# Redesigning a nanobody against a MoaD/ThiS family protein

The target is a MoaD/ThiS family protein.

Target sequence: MSNVSVKVLLFATFRKKYGSKELTIECDGTLKGLIESASRILGGEFYSDVYNSERGMVRDDLIFTVNGRNIKDLKGDIELKDGDVVAIFPPLAGGINSSKLIEV

Starting nanobody, numbered sequentially along its chain: QVQLVESGGGLVQAGGSLRLSCAASGRTSNIILMGWFRQAPGKERDIVAAIFTFDDKTYYADSVKGRFTISRDNAKNTVYLQMNSLKPEDTAVYYCNAIVWDPEHRAFYDSWGQGTQVTVSS

Structure prediction before any mutation:
């Protein structure tokens, strides 16, 4: 196992809640490992915001992309590599209340 | 790179309707999200509506929900904002925005149109 360095971009309400739009995370290359490592920096609430531990997967009500591709469109096990860019958009069903929530 | 050009703004009486268009050109296959923002004088730019290219899921600001509709054409290079039941409070410059993946730089960037003025008279 080798750790990889992954850039994590937060959008929408996650930016406001966590006070950051970008993080660089060292992780084991799994989605769960990335989210766990990010949670150690952002706080444990981040884990439950993004990961469904009962189903062992990223929550299906948000948009989660790897290098511009939605993970729902990727087949098989997802392996993150050094320099990958992950972008996370929280659930946006319903209204959108701030222009800063989706801007890069 | 992606370029965005808005059209359709103008002057309309309260209760009236306008339809804004935003034509995208360039590397449009890399667009993941398109949206409309607006900025009234002395105020911050606010989101109005957004649409994801992945699944055409749409999102609206509470202040426009039920009155405005965002949509894409069949070619998916143009987005529209149908604005009905317009109020003086909707007066603003409306900007089209796209969030675009740049695979060469492994980064997202915003592309913005020039803006189109919407003025709603009472």
């Amino acid at each position: 196992m080798s750790n990889v360095s992954v850039k994590v971009l937060l959008f929408a309400t996650f930016r406001k809640k966590y006070g950051s739009k970008e993080l660089t995370i060292e992780c084991d290359g799994t989605l769960k490992g990335l989210i766990e490592s990010a949670s150690r920096i952002l706080g444990g609430e981040f884990y439950s915001d993004v990961y469904n531990s009962e189903r062992g997967m990223v929550r299906d009500d948000l948009i989660f992309t790897v290098n511009g591709r939605n993970i729902k469109d990727l087949k098989g096990d997802i392996e993150l590599k050094d320099g990958d860019v992950v972008a996370i958009f929280p659930p946006l069903a319903g209204g959108i209340n701030s222009s800063k929530l989706i801007e890069v | 790179q992606v370029q965005l050009v808005e059209s359709g703004g103008g002057l309309v009486q309260a209760g009236g309707s306008l339809r804004l268009s935003c034509a995208a050109s360039g590397r449009t296959s890399n667009i993941i999200l398109m949206g409309w923002f607006r900025q009234a004088p002395g105020k911050e730019r606010d989101i109005v509506a957004a649409i994801f290219t992945f699944d055409d899921k749409t999102y609206y600001a509470d202040s426009v929900k039920g009155r405005f509709t965002i949509s894409r054409d069949n070619a998916k290079n143009t987005v529209y904002l149908q604005m009905n039941s317009l109020k003086p409070e909707d007066t603003a410059v409306y900007y089209c925005n796209a969030i675009v993946w740049d695979p060469e730089h492994r980064a997202f960037y915003d592309s913005w149109g020039q803006g189109t003025q919407v003025t709603v008279s009472s």

All structures and binding effects described here are computational predictions, not measurements.

## 1. F54Q, F108L and Y109H

Together, these mutations are expected to reduce affinity greatly relative to the starting nanobody, which remains the working design. Originally, Phe54 in CDR2 rests on the target's Ile63, Thr65 and Asn70. In CDR3, Phe108 covers target Leu9, Ala87 and Val104, while Tyr109 only grazes Val104. The variant has no reliable modelled pose, so its contacts are unknown.

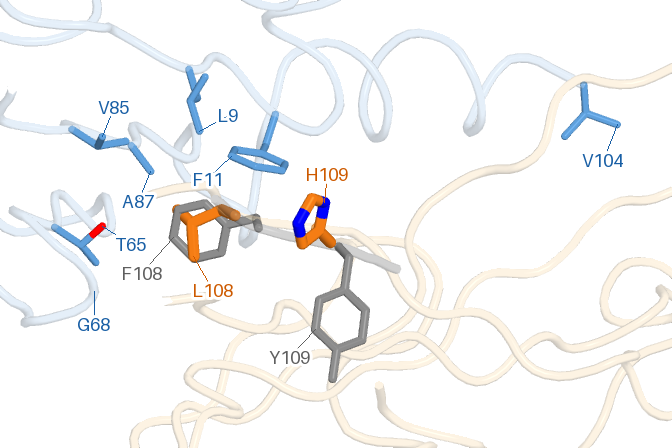
F108L and Y109H near target Leu9, Ala87 and Val104, with old side chains gray, new ones orange and target residues blue. The close-ups each come from a single predicted structure, whose polar contacts are dashed; the text counts only contacts that most of the models share.

## 2. Y59R

This CDR2 mutation is expected to reduce affinity. Tyr59 lies across the target's Leu92, Ala93 and Ile96, but arginine keeps only Leu92. A flexible, charged side chain probably suits this nonpolar patch poorly. Elsewhere, binder Phe54 loses target Thr65, and binder Ile99 and Phe108 lose target Val104.

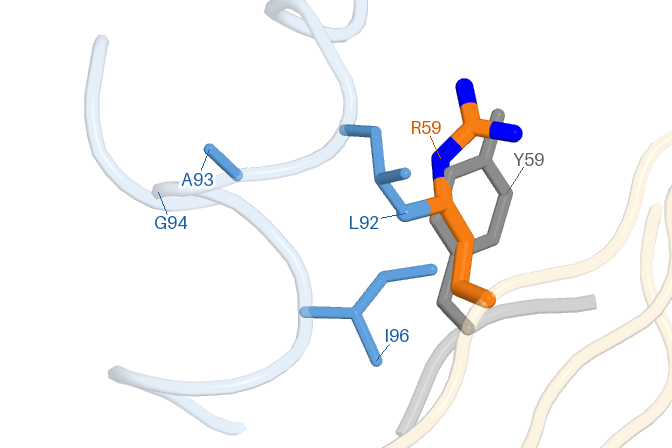
Y59R beside target Leu92, Ala93 and Ile96.

## 3. L33V, F108L and Y109W

Affinity is expected to fall with this combination. It shortens Leu33 in CDR1, which contacts target Ile102, removes the Phe108 ring and enlarges its neighbor. Lost nonpolar packing is a plausible cause, but no dependable pose emerges to test that idea.

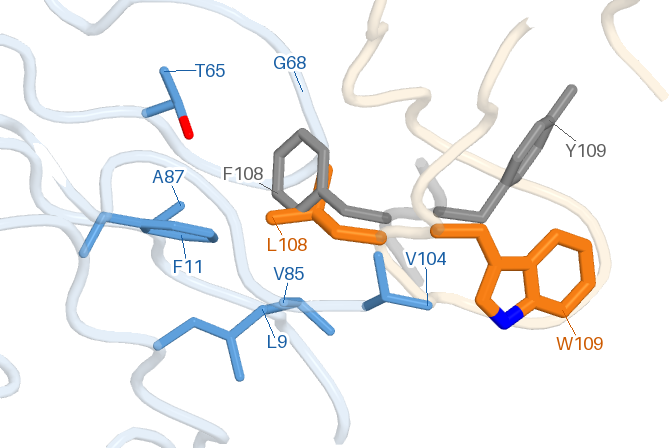
F108L and Y109W near target Leu9, Phe11, Ala87 and Val104.

## 4. F54Q

On its own, F54Q is expected to reduce affinity. Glutamine retains target Asn70 but gives up Ile63 and Thr65, and binder Ile99 loses target Val104. A broad ring apparently covers this surface better than a slender polar chain. The penalty is smaller than in design 1, suggesting that the CDR3 mutations added to that loss.

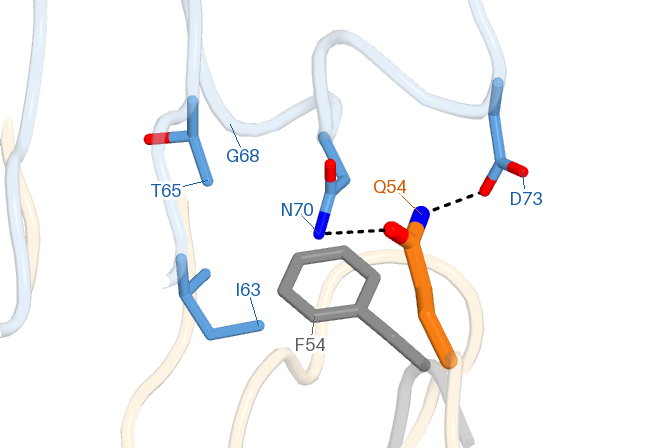
F54Q with target Ile63, Thr65 and Asn70.

## 5. Y59F, F108L and D110E

A large drop in affinity is expected here. Position 59 loses its hydroxyl, position 108 loses its ring, and Asp110 in CDR3, which hydrogen-bonds to the backbone of target Val104, grows longer. The complex cannot be modelled with confidence. F108L has now appeared in three unfavorable designs, but never alone, so its role remains uncertain.

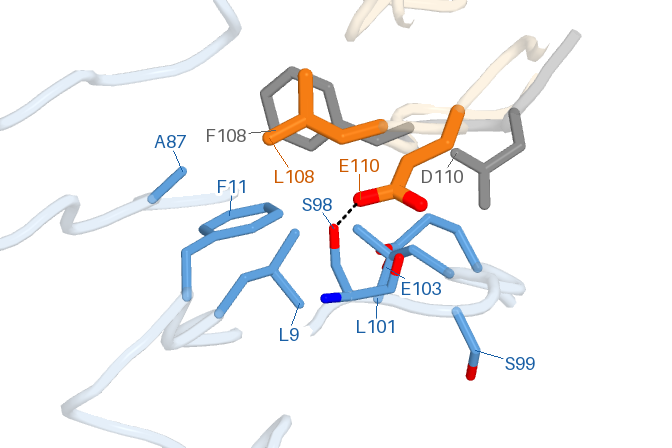
F108L and D110E with target Leu9, Phe11, Ala87, Leu101 and Glu103.

## 6. I32F

This single CDR1 mutation is expected to reduce affinity sharply. Ile32 sits against Phe89 on a target strand. Phenylalanine is also hydrophobic but bulkier, so crowding is a reasonable inference, although there is no trustworthy pose in which to see a clash.

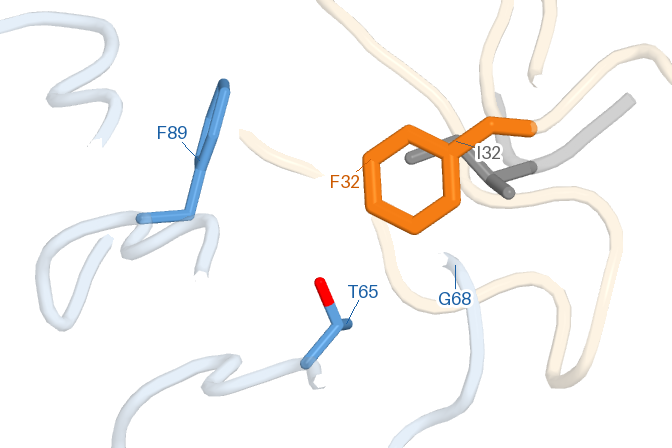
I32F near target Thr65, Gly68 and Phe89.

## 7. L33N, F52Y and F108V

These mutations are expected to reduce affinity substantially. All three alter hydrophobic contacts: Leu33 becomes polar, Phe108 shrinks, and Phe52 in CDR2 gains a hydroxyl where it meets target Ile63, Phe89 and Leu92. The variant's placement is too uncertain to separate their effects.

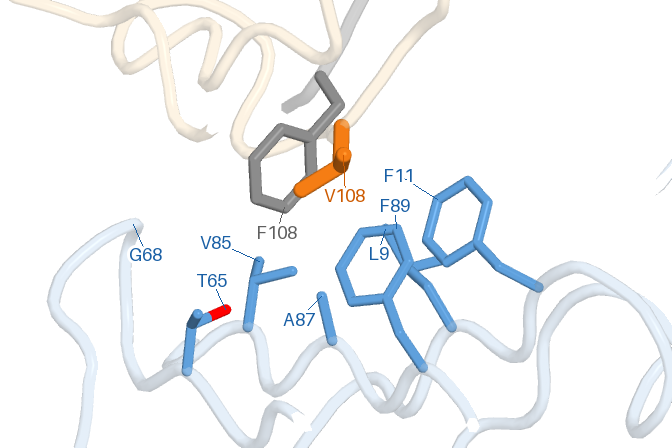
F108V near target Leu9, Phe11, Val85 and Ala87.

## 8. F54L, Y59F and W101R

Much lower affinity is expected for this design. Trp101 in CDR3 hydrogen-bonds to the backbone of target Asn67 and lies against Asn67, Gly68 and Val85. Arginine can donate hydrogen bonds but lacks that broad ring surface, and Phe54 loses its ring too. Either could matter, and no convincing pose is available to decide.

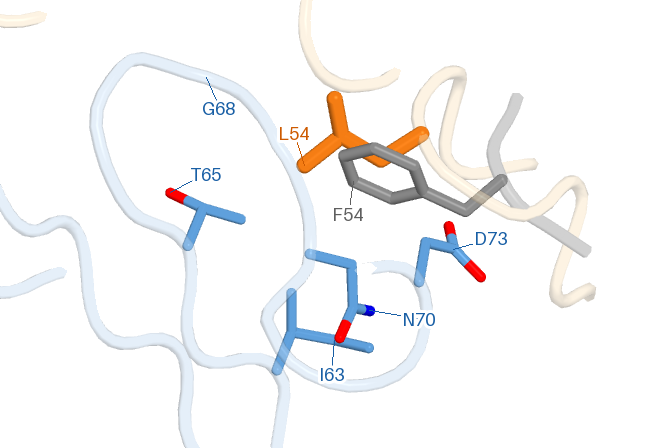
F54L beside target Ile63, Thr65 and Asn70.

## 9. M34V, F52N and K57R

This set is expected to enhance affinity greatly, and it becomes the working design. Lys57 in CDR2 had no steady contact, whereas Arg57 forms a salt bridge with target Asp60 and leans on Asp61, despite the like charge of target Lys72 nearby. Binder Asp55 gains a salt bridge with that lysine.

Meanwhile, Asn52 gives up the old ring's packing and only brushes target Ile63 and Leu92, and binder Phe54 leaves target Thr65. Val34 in CDR1 just reaches target Leu101, where methionine made no lasting contact. The new charge pairs may explain the gain, but no mutation can be credited alone.

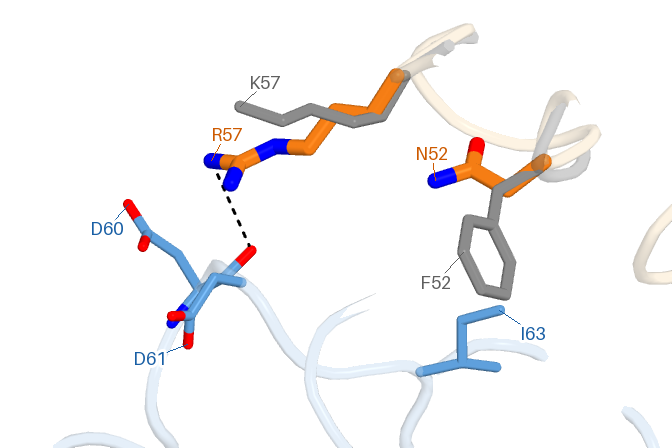
K57R and F52N with target Asp60, Asp61 and Ile63, the old binder laid onto the new pose.

## 10. D55N

Compared with the new working design, D55N is expected to reduce affinity. Asparagine is about the size of aspartate but uncharged, and the salt bridge to target Lys72 dwindles to a faint contact. This is good evidence that the negative charge matters here.

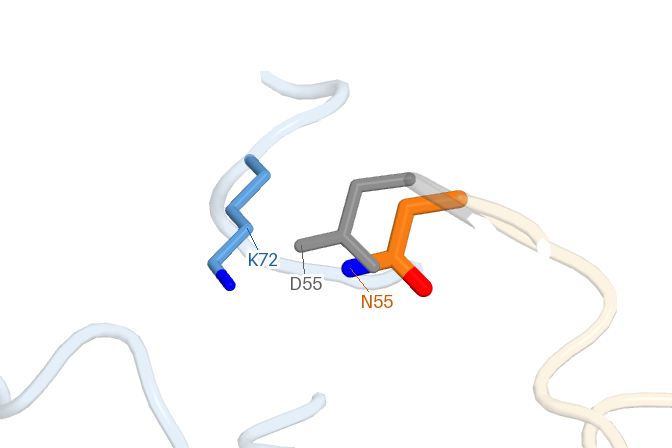
D55N beside target Lys72.

## 11. G35V, F54V and R57D

The expected effect is reduced affinity. Asp57 loses the hold on target Asp60 and Asp61 and merely skims Leu92, as one might anticipate for an acid near other acids. Val54 keeps target Asn70 but trades Lys72 for Asp73, while Val35 in CDR1 firms up a marginal contact with target Leu101. Packing shifts elsewhere too, and the framework's Ile47 loses its backbone hydrogen bond to target Ser98. Charge reversal is a likely contributor, though it is not isolated.

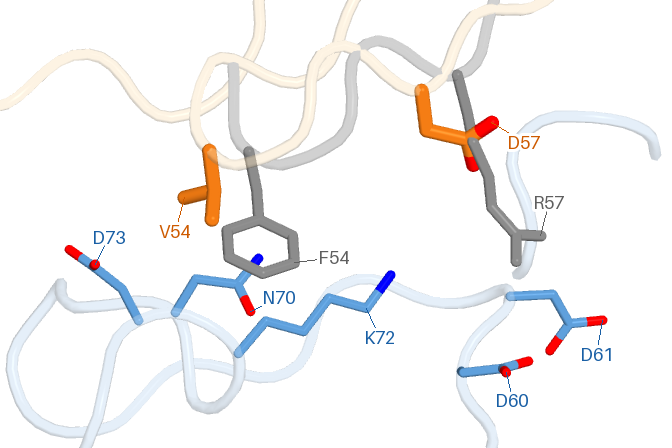
F54V and R57D with target Asp60, Asp61, Asn70, Lys72 and Asp73.

## 12. R57E, R106V and Y109E

These three mutations are expected to lower affinity. Glu57 abandons the target's acidic pair for Leu92. In CDR3, Val106 keeps target Val85 but cannot reproduce arginine's hydrogen bonds to Asn67 and the Gly83 backbone. Glu109, like tyrosine, hardly meets target Val104, and binder Ile99 loses target Ile102. Removing either arginine could account for the decline.

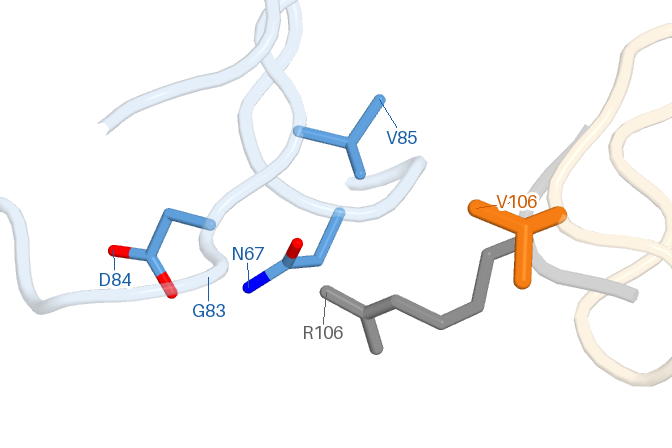
R106V with target Asn67, Gly83, Asp84 and Val85.

## 13. Y59L

Affinity is expected to stay about the same, so the working design keeps tyrosine. Leucine contacts the same target residues, Leu92, Ala93 and Ile96. This patch therefore seems not to require an aromatic ring.

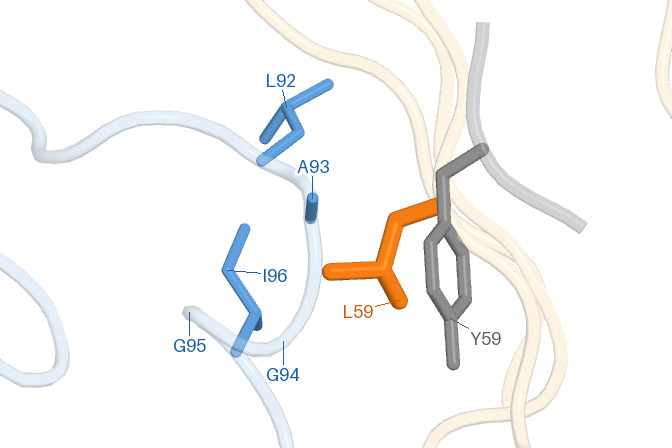
Y59L against target Leu92, Ala93 and Ile96.

## 14. D110N

D110N is expected to enhance affinity and joins the working design. By this stage, Asp110 only rests against target Val104. Asn110 instead packs on target Ile102 and hydrogen-bonds to its backbone, and the framework's Phe37 and Trp112 also gain contact with Ile102.

A neutral amide can donate a hydrogen bond and is cheaper to bury than a carboxylate, which may explain the preference. There are losses too: binder Ile47 releases target Ile96 and its backbone bond to Ser98, and binder Tyr59 releases target Ala93.

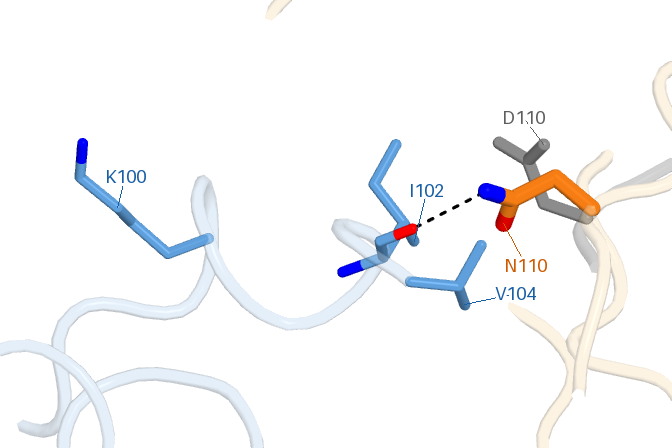
D110N with target Lys100, Ile102 and Val104.

## 15. I32Y, N97I and I99S

This combination is expected to reduce affinity severely. In the binder's CDR3, Asn97 contacts target Ile102, and Ile99 spans target Phe89 and Ile102. Serine would offer less nonpolar surface, while Tyr32 puts a ring where design 6 suggested limited room. With no credible pose, these explanations remain tentative.

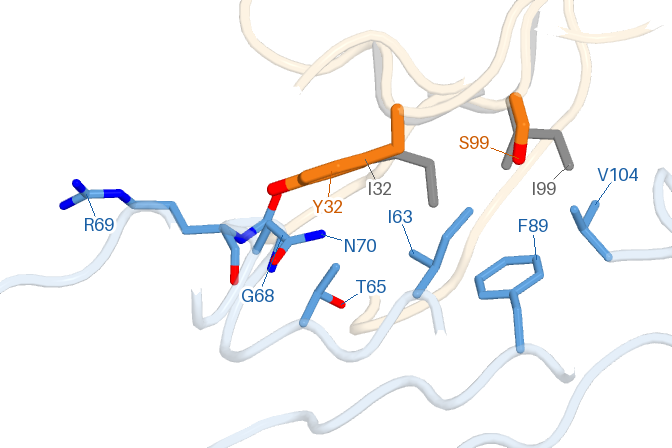
I32Y and I99S near target Ile63, Thr65, Phe89 and Val104, the variant laid onto the earlier design's pose.

## 16. A107E

Little change in affinity is expected, and the mutation is not kept. Neither alanine nor glutamate at this CDR3 position makes a stable target contact, even though both neighboring residues belong to the interface.

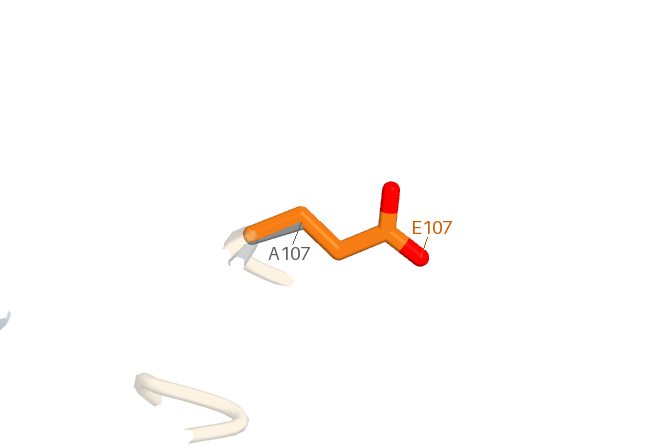
A107E, with no target residue close enough to draw.

## 17. S29D

The expected affinity is essentially unchanged, leaving the working design as it is. This CDR1 position has no persistent target contact before or after, so the added charge presumably finds no partner.

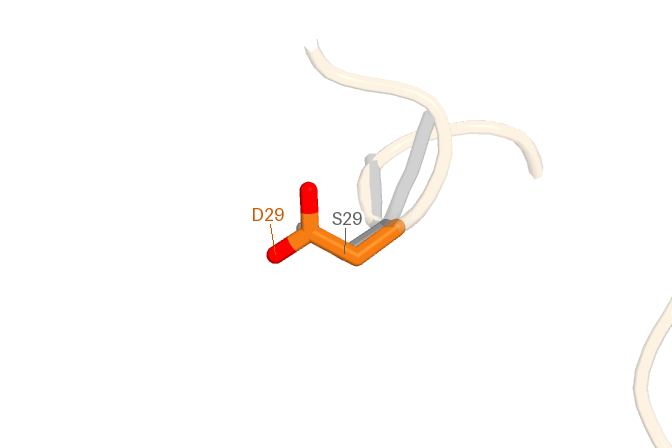
S29D, with no target residue within drawing distance.

## 18. I32V, D56G and Y59N

Enhanced affinity is expected from these mutations, and all three enter the working design. Tyr59 had been packing only on target Leu92. Asn59 keeps that contact, reaches Ile96 and adds a hydrogen bond to the Leu92 backbone, so a small polar group can find a partner in this nonpolar patch.

Val32 still meets target Phe89, and position 56 in CDR2 remains without a steady contact. In the framework, Phe37 gains target Ser98, while Ile47 regains Ile96 and a hydrogen bond to Ser98. Asn59 offers the most visible explanation, but the credit belongs to the set.

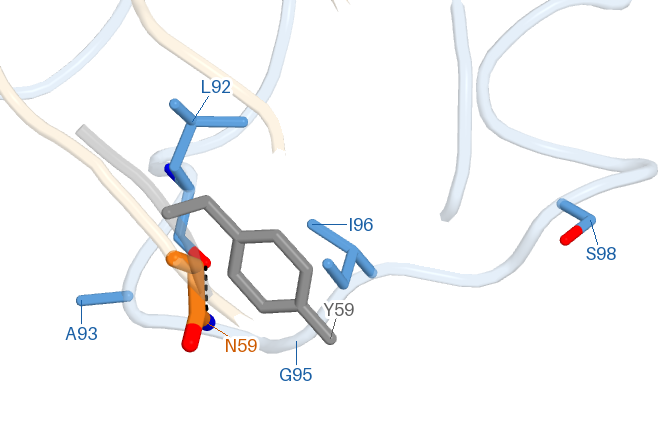
Y59N with target Leu92, Ala93, Ile96 and Ser98.

## 19. V32I, R57K and N110D

Restoring these three starting residues is expected to reduce affinity markedly. Ile32 still contacts target Phe89, but Lys57 loses the salt bridge and backbone hydrogen bond to target Asp60. Positive charge alone seems insufficient, perhaps because arginine's guanidinium group can make several bonds at once.

Asp110 loses the hydrogen bond and packing at target Ile102, consistent with design 14. Binder Phe37 and Ile99 gain some packing, but the Ile47 bond to target Ser98 and the contact of binder Ala50 with target Leu92 disappear. The working design stands.

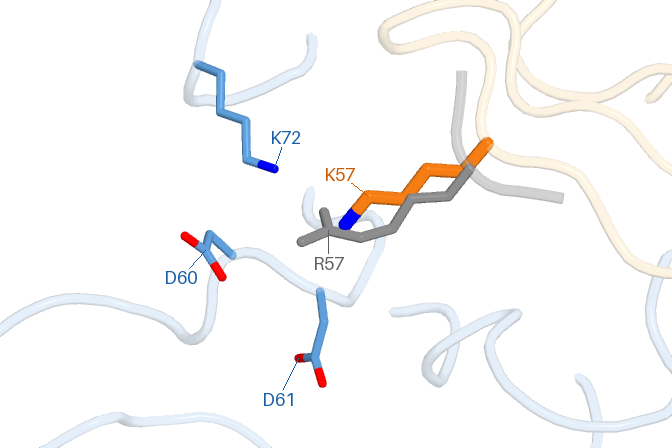
R57K with target Asp60, Asp61 and Lys72.

## What this target wants from a binder

Design 18 is the best overall, with a confidently modelled interface and much higher predicted affinity than the start. It carries I32V, M34V, F52N, D56G, K57R, Y59N and D110N.

Final sequence: QVQLVESGGGLVQAGGSLRLSCAASGRTSNIVLVGWFRQAPGKERDIVAAINTFDGRTNYADSVKGRFTISRDNAKNTVYLQMNSLKPEDTAVYYCNAIVWDPEHRAFYNSWGQGTQVTVSS

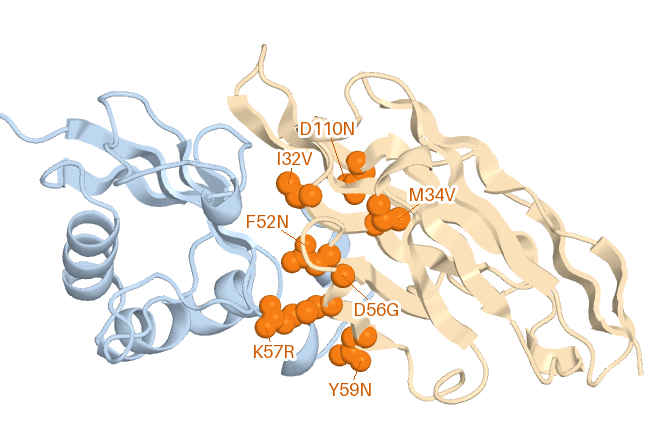
The final complex, with the target pale blue, the binder pale orange and side chains that differ from the start as orange spheres.

The predictions favor a hydrophobic center. Binder Val32 and Ile99 meet target Phe89, Leu33 meets Ile63, Leu92 and Leu101, and Phe108 covers Leu9, Phe11, Ala87 and Val104. Binder Trp101 lies over target Asn67, Gly68 and Val85, and Phe54 over Asn70, Lys72 and Asp73. The framework's Phe37, Ile47 and Trp112 hold the target stretch from Ile96 to Ile102.

Around this center, they favor specific polar partners: Asp55 for target Lys72, Arg57 for Asp60, Arg106 for Asn67 and Gly83, and neutral amides at 59 and 110 for the backbone of Leu92 and Ile102. Binder positions 29 and 107 tolerate an acid without predicted benefit.

Single mutations argue against phenylalanine at binder position 32, glutamine at 54, arginine at 59, and loss of the charge at 55, and they favor asparagine over aspartate at 110. With less certainty, because the mutations came in groups, the predictions also discourage replacing Arg57, Arg106, Trp101 or Phe108, or making Leu33 or Ile99 polar.